The target was bacterial ribose 5-phosphate isomerase B.

Target sequence: MEKKIIIMGADPSGYELKNSVKEHLLAKNYTIKDITESGPIGYCDVGDKVGEIISEHPEYVGFAFCGTGMGVSISANKHKNVYCGVCESVTTARFCKIINNCNMLSMGGLLITPFKANMMVDAYLEATFSQGFTEATPDDLKCGLKSMKAVENRIYKS

Starting binder sequence: SRYRELLREGDREAQELVAEWLEENGLSPEDVELDVDVIVVPLPRIGRDAVIIIIIILRPDGTVHVIVRVRIV

Backbone model:
Amino acid sequence: MEKKIIIMGADPSGYELKNSVKEHLLAKNYTIKDITESGPIGYCDVGDKVGEIISEHPEYVGFAFCGTGMGVSISANKHKNVYCGVCESVTTARFCKIINNCNMLSMGGLLITPFKANMMVDAYLEATFSQGFTEATPDDLKCGLKSMKAVENRIYKS
Amino acid sequence: SRYRELLREGDREAQELVAEWLEENGLSPEDVELDVDVIVVPLPRIGRDAVIIIIIILRPDGTVHVIVRVRIV
Repeated sequence: MEKKIIIMGADPSGYELKNSVKEHLLAKNYTIKDITESGPIGYCDVGDKVGEIISEHPEYVGFAFCGTGMGVSISANKHKNVYCGVCESVTTARFCKIINNCNMLSMGGLLITPFKANMMVDAYLEATFSQGFTEATPDDLKCGLKSMKAVENRIYKS
Repeated sequence: SRYRELLREGDREAQELVAEWLEENGLSPEDVELDVDVIVVPLPRIGRDAVIIIIIILRPDGTVHVIVRVRIV
């Protein structure tokens, strides 16, 4: 399978965790563009900059890190085509892809340790939208995404 | 900071606990599904901190094993 291009960024509270996840993914031969390679920036700017790239390339994957994951997610989700899930478990990381087809995942460096974060991104990257979920059919999940896209299209009229 | 140091120490301990469990059970990491929580709870009333490690391991046969460690430091 073709490996996804990964866009990463972190604020000061998520920076150490971002670096740990980056090292893990580089060891797995992922292509990474780290917008905070030279140092952390504020979480609003992280979410905005990663979100802008994912908005233009929704087939890429974005991983954003701050204190709790919430600030970067709020900011990124202001961009059209960006669906960022705040995740705190391996299950939520897997399901945000399977159920919601999220193209971004965010985590909190004050909450998530590297061991857990590495399992979370692995589960997310291994998951396929609408596949392997027993509580809804693939058609139900596809209908859910259509409904979400309709909401988005109504809001982002231009 | 002390909070971050305790998180890092808890993370290392969690990795060791999982590795030991897998070895004891003749399993490799790809044989199971895992989740881990490392929780640092300040206990200001006694001037200490609790480090809580919770590991959930799902075996291929669908059975679940849970490891809980609590350390007052």

All structures and binding outcomes here were predicted by computation, and none was measured.

The first round paired Leu7→Tyr in the binder's first helix with Leu34→Pro in its first strand. In the prediction, this variant looked like a far worse binder than its parent, the starting design. Leu7 had rested against the target's Thr113 and Leu34 against its Met119, but the variant could not be placed reliably. Proline lacks a backbone NH and tends to disrupt strands, which made it a suspect, though the bulky tyrosine could also have been responsible.

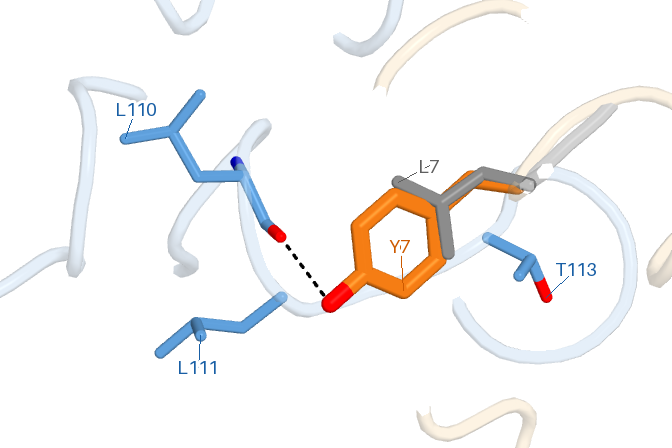
Leu7→Tyr, with the old side chain in gray, the new one in orange, and the target's Leu110, Leu111 and Thr113 in blue. Each close-up shows one of several predicted models, with close polar atoms joined by dashes; the text follows the consensus of the predictions, so the two can differ.

Round two made Ala14→Thr and Glu16→Arg in the binder's helix, and the pair was expected to improve binding. Thr14 lay against the target's Phe115, as alanine had, perhaps covering the ring more fully. Binder position 16 had no lasting target contact with either charge. Elsewhere, the binder's Val36 gained packing against target Lys116, while its Asp35 lost a salt bridge to that lysine and its Asp11 stopped packing against Phe115. Neither mutation could be credited alone, and both passed into the new parent.

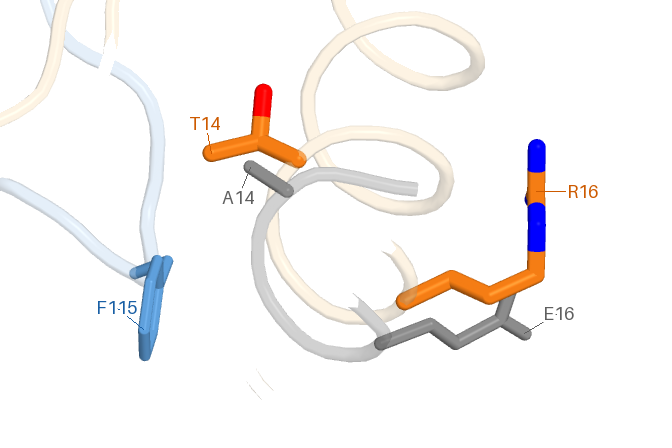
The binder's Ala14→Thr and Glu16→Arg, shown with target Phe115.

Carrying Arg4→Val in its helix, the binder was predicted to bind less well than the parent. Arginine had donated a hydrogen bond to the backbone of target Ser13, whereas valine only grazed target Gly109 and Leu110. The binder's Tyr3 and Asp35 also lost hydrogen bonds to the target's backbone. Extra packing by its Leu7 and Asp11 apparently did not make up for those polar contacts, and Arg4 stayed.

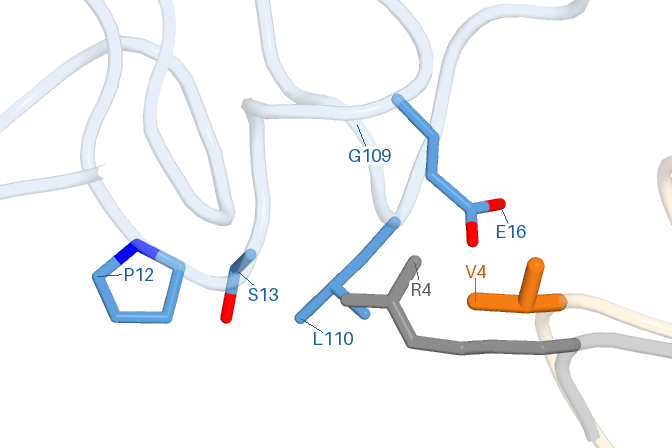
Arg4→Val beside the target's Pro12, Ser13, Glu16, Gly109 and Leu110.

Round four combined Tyr3→Ile and Arg8→Glu in the helix with Asp37→Thr in the first strand. In silico, affinity fell sharply, and no dependable binding position emerged. In the parent, Tyr3 had hydrogen-bonded to the backbone of target Leu110, while Arg8 and Asp37 formed salt bridges with the target's Glu16 and Lys116. Putting an acid opposite Glu16 plausibly turned attraction into repulsion, although any of the three mutations could have contributed.

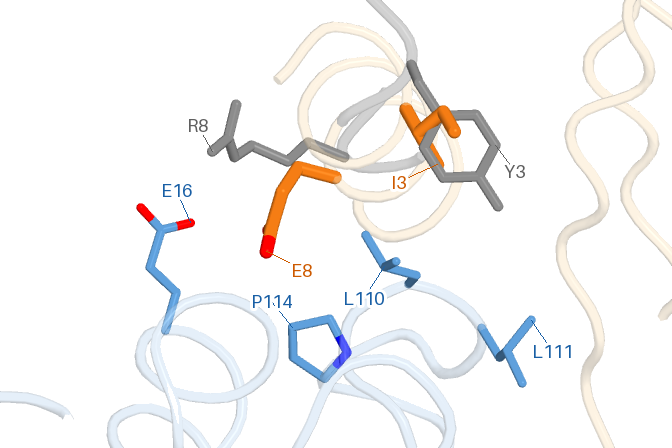
Tyr3→Ile and Arg8→Glu with the target's Glu16, Leu110, Leu111 and Pro114.

With Asp11→Leu in the helix and Glu33→Trp and Asp37→Glu in the first strand, recognition of the target was forecast to deteriorate badly. Asp11 had hydrogen-bonded to target Thr113 and the backbone of Phe115, which a leucine side chain cannot do. Glu33 had only brushed target Arg94, and position 37 kept the charge it had used to pair with Lys116. That pointed tentatively to Asp11, but there was no trustworthy complex to inspect.

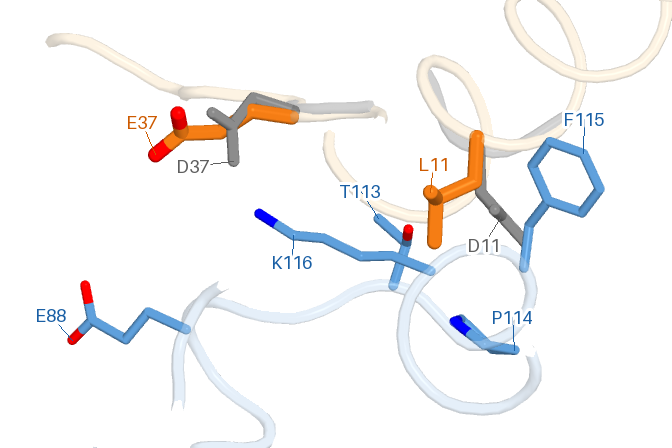
Asp11→Leu and Asp37→Glu laid onto the parent's pose, near target Glu88, Thr113, Phe115 and Lys116.

The Leu7→Gln and Leu34→Trp variant of round six was modelled as a much poorer binder than the parent, with no clear placement on the target. The helix leucine touching target Thr113 had become polar, and the strand leucine touching Met119 had become much larger. Lost hydrophobic contact and crowding were both possible causes. The round-two design remained the parent.

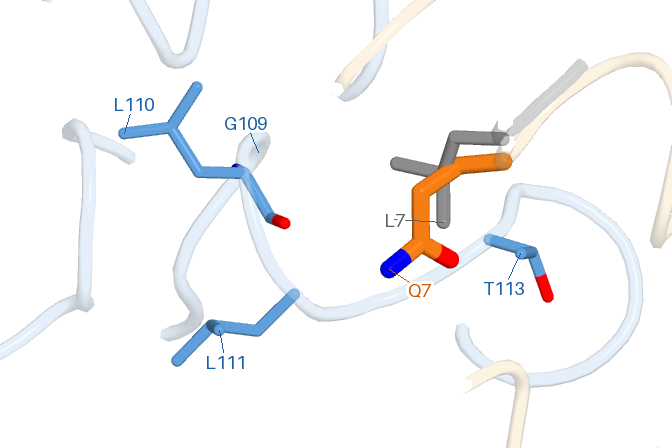
Leu7→Gln overlaid on the parent's pose, with target Gly109, Leu110, Leu111 and Thr113.

Round seven changed only Asp37→Trp, in the first strand, and this was expected to strengthen binding. A salt bridge to target Lys116 gave way to glancing contact with that lysine and Glu88. Meanwhile, the binder's Asp35 regained its own bridge to Lys116, and its Leu7 slipped off target Thr113. One reading was that the lysine did not need both aspartates nearby, and that tryptophan, which suits strands better than aspartate does, steadied this segment. The variant became the parent.

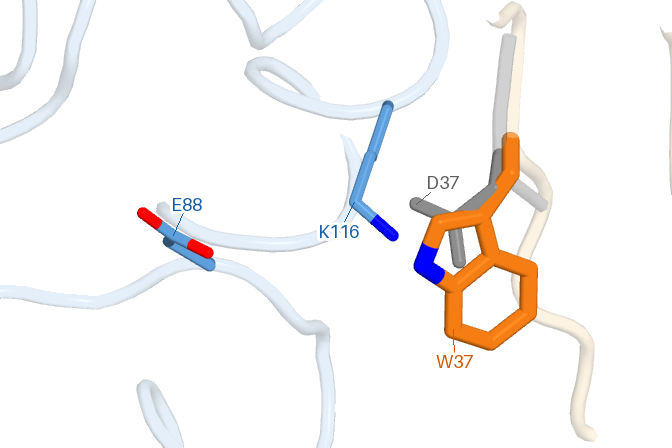
Asp37→Trp next to the target's Glu88 and Lys116.

With Tyr3→Arg and Gln15→Arg in the helix and Val66→Ile in the third strand, the binder was essentially unchanged in predicted binding. Arg3 kept the tyrosine's hydrogen bond to the backbone of target Leu110, and Arg15 lay against Phe115 as glutamine had. Position 66 made no persistent target contact in either form. The binder's Arg4 lost its hydrogen bond to target Ser13, and its Leu34 lost contact with Phe115. The parent was retained.

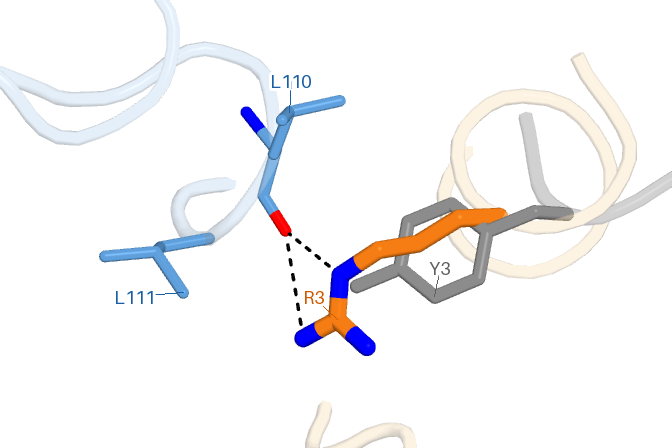
Tyr3→Arg with the target's Leu110 and Leu111.

Round nine put Asp35→Met and Trp37→Gln into the first strand, and computed affinity dropped steeply. Asp35 had touched target Val90, hydrogen-bonded to its backbone and paired with Lys116, while Trp37 had only skimmed the surface. The variant found no convincing way to sit on the target. Leaving Lys116 without an acid at either position may have been the problem, though the mutations were not tested separately.

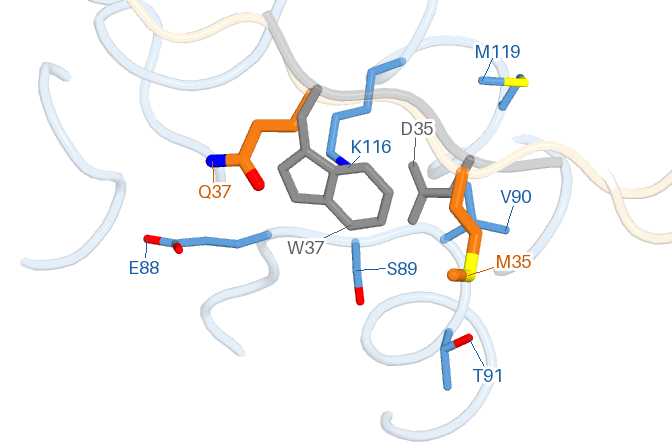
Asp35→Met and Trp37→Gln placed on the parent's pose, near target Glu88, Val90 and Lys116.

When Leu34→Met was made alone in the first strand, recognition was predicted to become far worse. Leucine had nestled against the target's Phe115 and Met119, and with methionine the binding position became uncertain. Both side chains are hydrophobic and similar in size, so the result suggested that leucine's branched, less flexible shape mattered, either for the interface or for the binder's own fold.

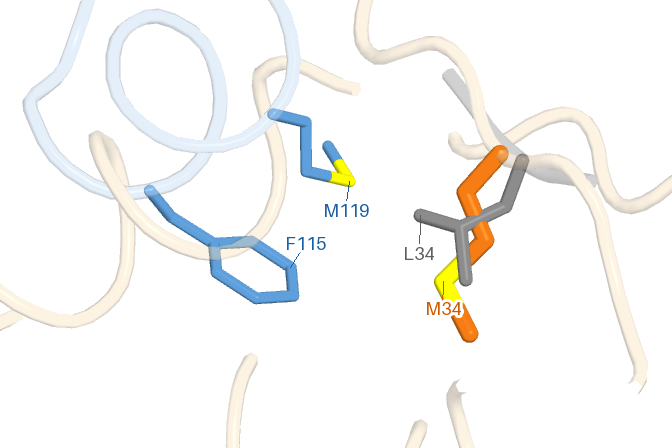
Leu34→Met superimposed on the parent's pose, beside target Phe115 and Met119.

Round eleven brought Asp11→Leu and Gln15→His to the helix and Val38→Leu to the first strand. The modelled variant looked far weaker than the parent and had no reliable bound arrangement. Asp11 had hydrogen-bonded to target Thr113 and the Phe115 backbone, Gln15 had leaned on Phe115, and Val38 had met Thr113. All three mutations faced the same short stretch of the target, so the blame could not be divided.

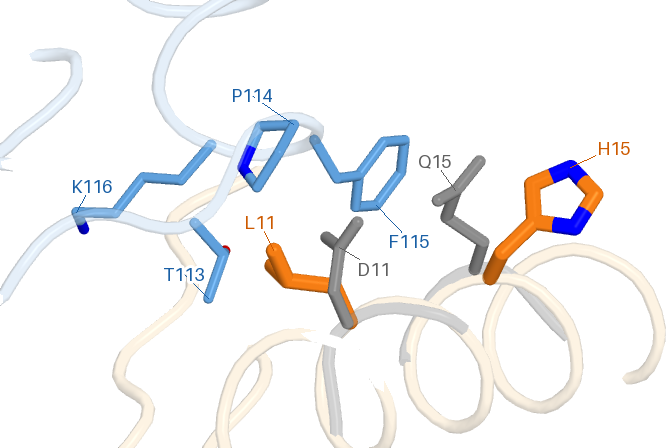
Asp11→Leu and Gln15→His on the parent's pose, with target Thr113, Pro114, Phe115 and Lys116.

Thr14→Trp and Gln15→Ile in the helix, together with Glu33→Asp in the first strand, were expected to weaken binding greatly. Both helix positions had touched target Phe115, and Glu33 had formed a salt bridge with target Arg94. Tryptophan might have crowded the phenylalanine, and the shorter acid might have fallen short of the arginine. Without a credible structure for the complex, these remained guesses.

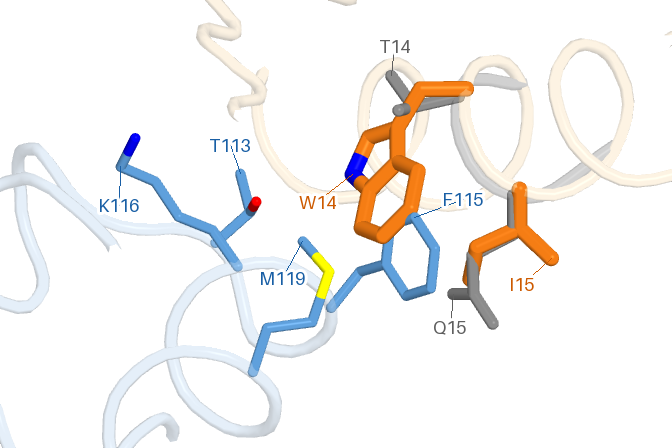
Thr14→Trp and Gln15→Ile laid over the parent's pose, near target Thr113, Phe115, Lys116 and Met119.

Bearing Asp11→Met in the helix and Val36→Gln in the first strand, the binder was severely impaired in predicted binding and could not be positioned with any certainty. Val36 had sat among the target's Phe115, Lys116 and Met119, with its backbone hydrogen-bonded to Lys116. Glutamine brought a polar amide to that largely greasy spot, while methionine removed the carboxylate facing target Thr113 and the Phe115 backbone. Either mismatch could have been enough, and the round-seven design stayed on as parent.

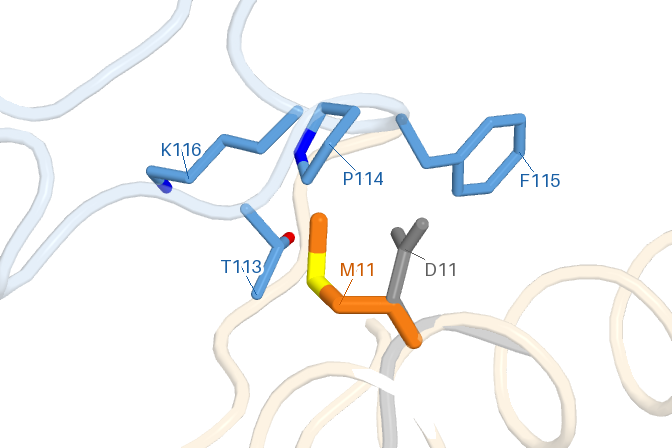
Asp11→Met set onto the parent's pose, with target Thr113, Pro114, Phe115 and Lys116.

Round fourteen combined Tyr3→Arg and Gln15→Arg in the helix with Ile55→Val in the second strand. In silico, affinity rose. Arg3 both hydrogen-bonded to target Leu110 and packed against it, Arg15 maintained contact with Phe115, and the binder's Leu7 returned to Thr113. The gain came despite the loss of hydrogen bonds from binder Arg4 to target Ser13 and binder Asp11 to target Thr113, along with Glu33's salt bridge to target Arg94.

The same arginines had made no real difference alongside Val66→Ile, so the accompanying strand mutation seemed to matter. Position 55 had no consistent target contact before or after, and a shift in the binder's internal packing was one possible explanation. All three mutations went into the new parent.

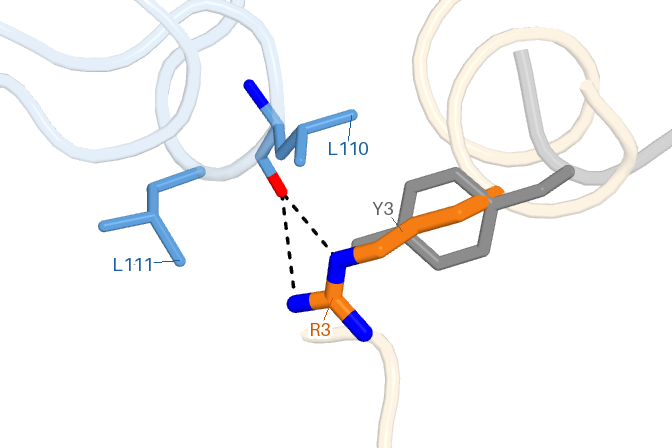
Tyr3→Arg alongside target Leu110 and Leu111.

With Leu34→Gly in the first strand, recognition was forecast to worsen drastically, and no well-defined complex appeared. Glycine removed the side chain that had touched target Met119 and probably loosened the strand as well. Taken with the methionine result, this suggested a need for leucine's particular shape.

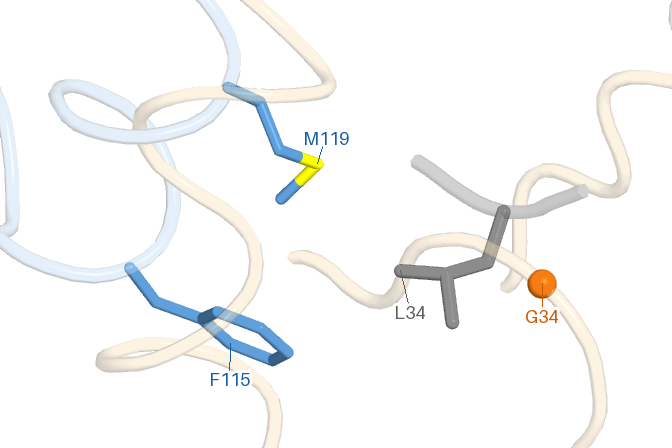
Leu34→Gly mapped onto the parent's pose, by target Phe115 and Met119.

The next variant had Arg8→Tyr in the helix and Trp37→Asp and Val38→Ile in the first strand, and it looked like a much worse binder in the prediction. Tyrosine could not replace Arg8's salt bridge to target Glu16. Aspartate reversed the earlier change near target Lys116, and isoleucine added bulk where valine had met Thr113. The variant's placement was too uncertain to show which mattered most.

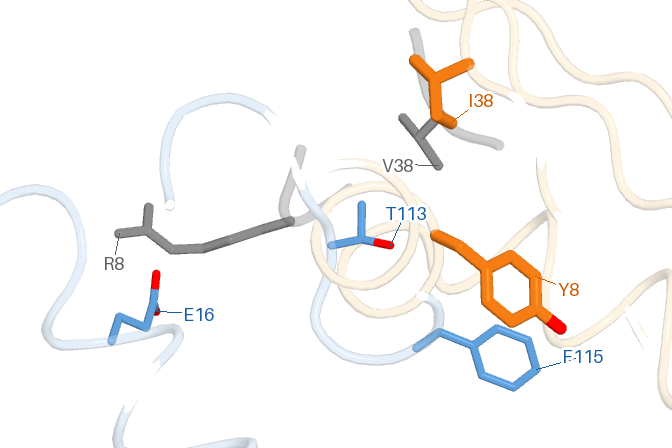
Arg8→Tyr and Val38→Ile on the parent's pose, with the target's Glu16, Thr113 and Phe115.

Asp11→Ser, alone in the helix, was expected to weaken binding by a wide margin. Serine still touched target Thr113 and hydrogen-bonded to the Phe115 backbone, although it no longer reached Pro114. The binder's Glu33 and Asp35 even recovered contacts with target Arg94 and Val90, so the contacts did not readily explain so large a drop. A charged carboxylate may simply have been a much stronger partner for the backbone NH at the start of the target's helix. Asp11 was kept.

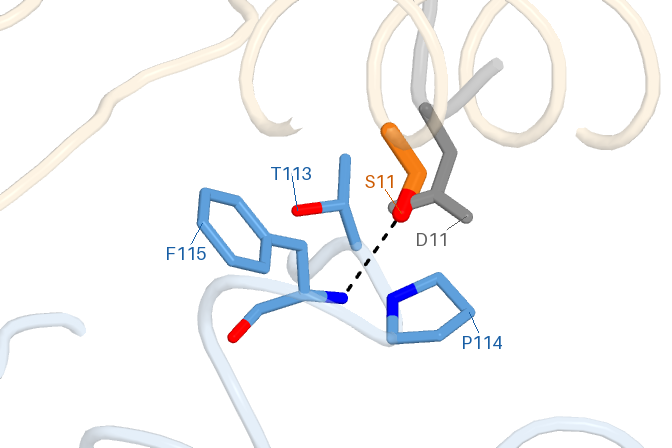
Asp11→Ser with the target's Thr113, Pro114 and Phe115.

Carrying Trp37→Glu in the first strand, the binder was predicted to bind more weakly than the parent. Glutamate packed against target Lys116 and formed a salt bridge where tryptophan had made only slight contact, while the binder's Leu7 lost touch with target Thr113. Both acids had now fared worse than tryptophan here despite pairing with the lysine, perhaps because an exposed salt bridge barely repays the cost of displacing water.

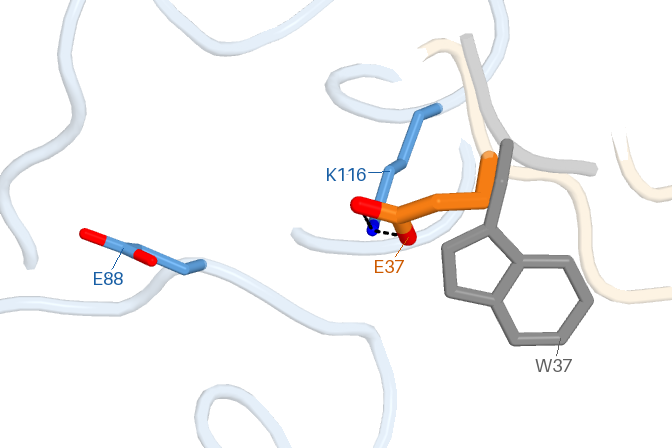
Trp37→Glu beside target Glu88 and Lys116.

Round nineteen made Arg4→Tyr and Asp11→Trp in the helix, and computed affinity fell far below the parent's. Arg4 had by then been only lightly touching the target, around Ser13 and Leu110, whereas Asp11 was tucked against Thr113 and Pro114 and bonded to the Phe115 backbone. A large ring in the aspartate's place seemed the likelier cause, but no dependable complex was obtained to check this.

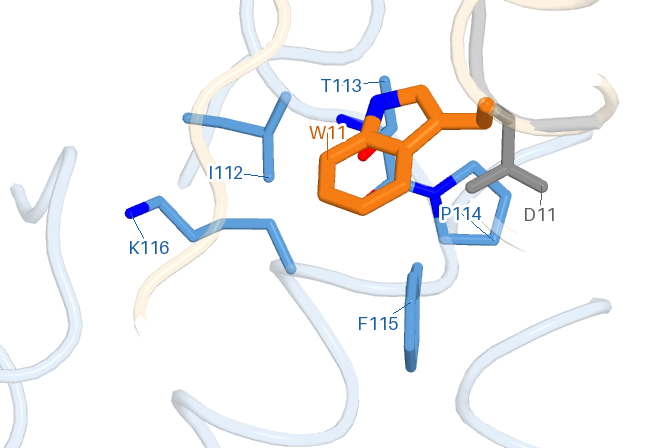
Asp11→Trp overlaid on the parent's pose, with target Ile112 through Lys116.

The best design overall came from round fourteen and carried Tyr3→Arg, Ala14→Thr, Gln15→Arg, Glu16→Arg, Asp37→Trp and Ile55→Val. It was predicted to bind far better than the starting design, with a confidently modelled interface.

Final binder sequence: SRRRELLREGDRETRRLVAEWLEENGLSPEDVELDVWVIVVPLPRIGRDAVIIIVIILRPDGTVHVIVRVRIV

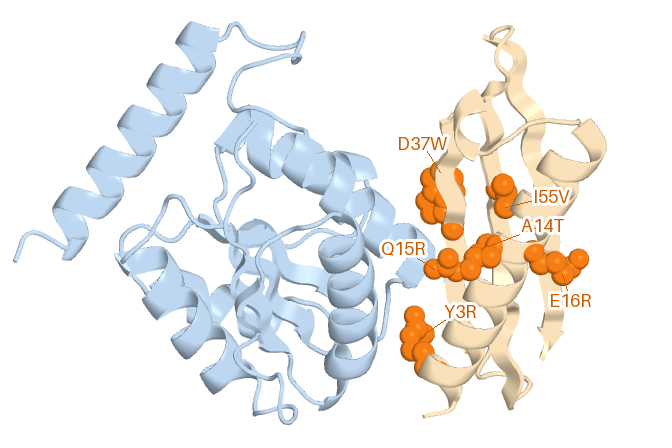
The final complex, with the target in pale blue, the binder in pale orange, and side chains that differ from the start as orange spheres.

The predictions favored a binder that closely surrounded the target's Phe115 and Met119. Thr14, Arg15 and Val18 in the binder's helix met the phenylalanine, its strand residue Leu34 met the methionine, and Val36 touched both while hydrogen-bonding to target Lys116 through its backbone. Nearby, the binder's aliphatic Leu7 and Val38 covered target Thr113. Single mutations made the strongest case for leucine at position 34, where even methionine fared badly, and for aspartate at position 11, facing the Phe115 backbone.

Around that center, the favored design used Arg3 to reach the backbone of target Leu110, Arg8 to pair with target Glu16, and Asp35 to pair with target Lys116, though none of these was tested alone. Arginine was preferred to valine at binder position 4, and tryptophan to either acid at position 37. The predictions argued against replacing Asp11 or Leu34 and against assuming that an added salt bridge would help. More tentatively, they also argued against putting much bulkier or more polar side chains into the snug contacts around the target's Phe115.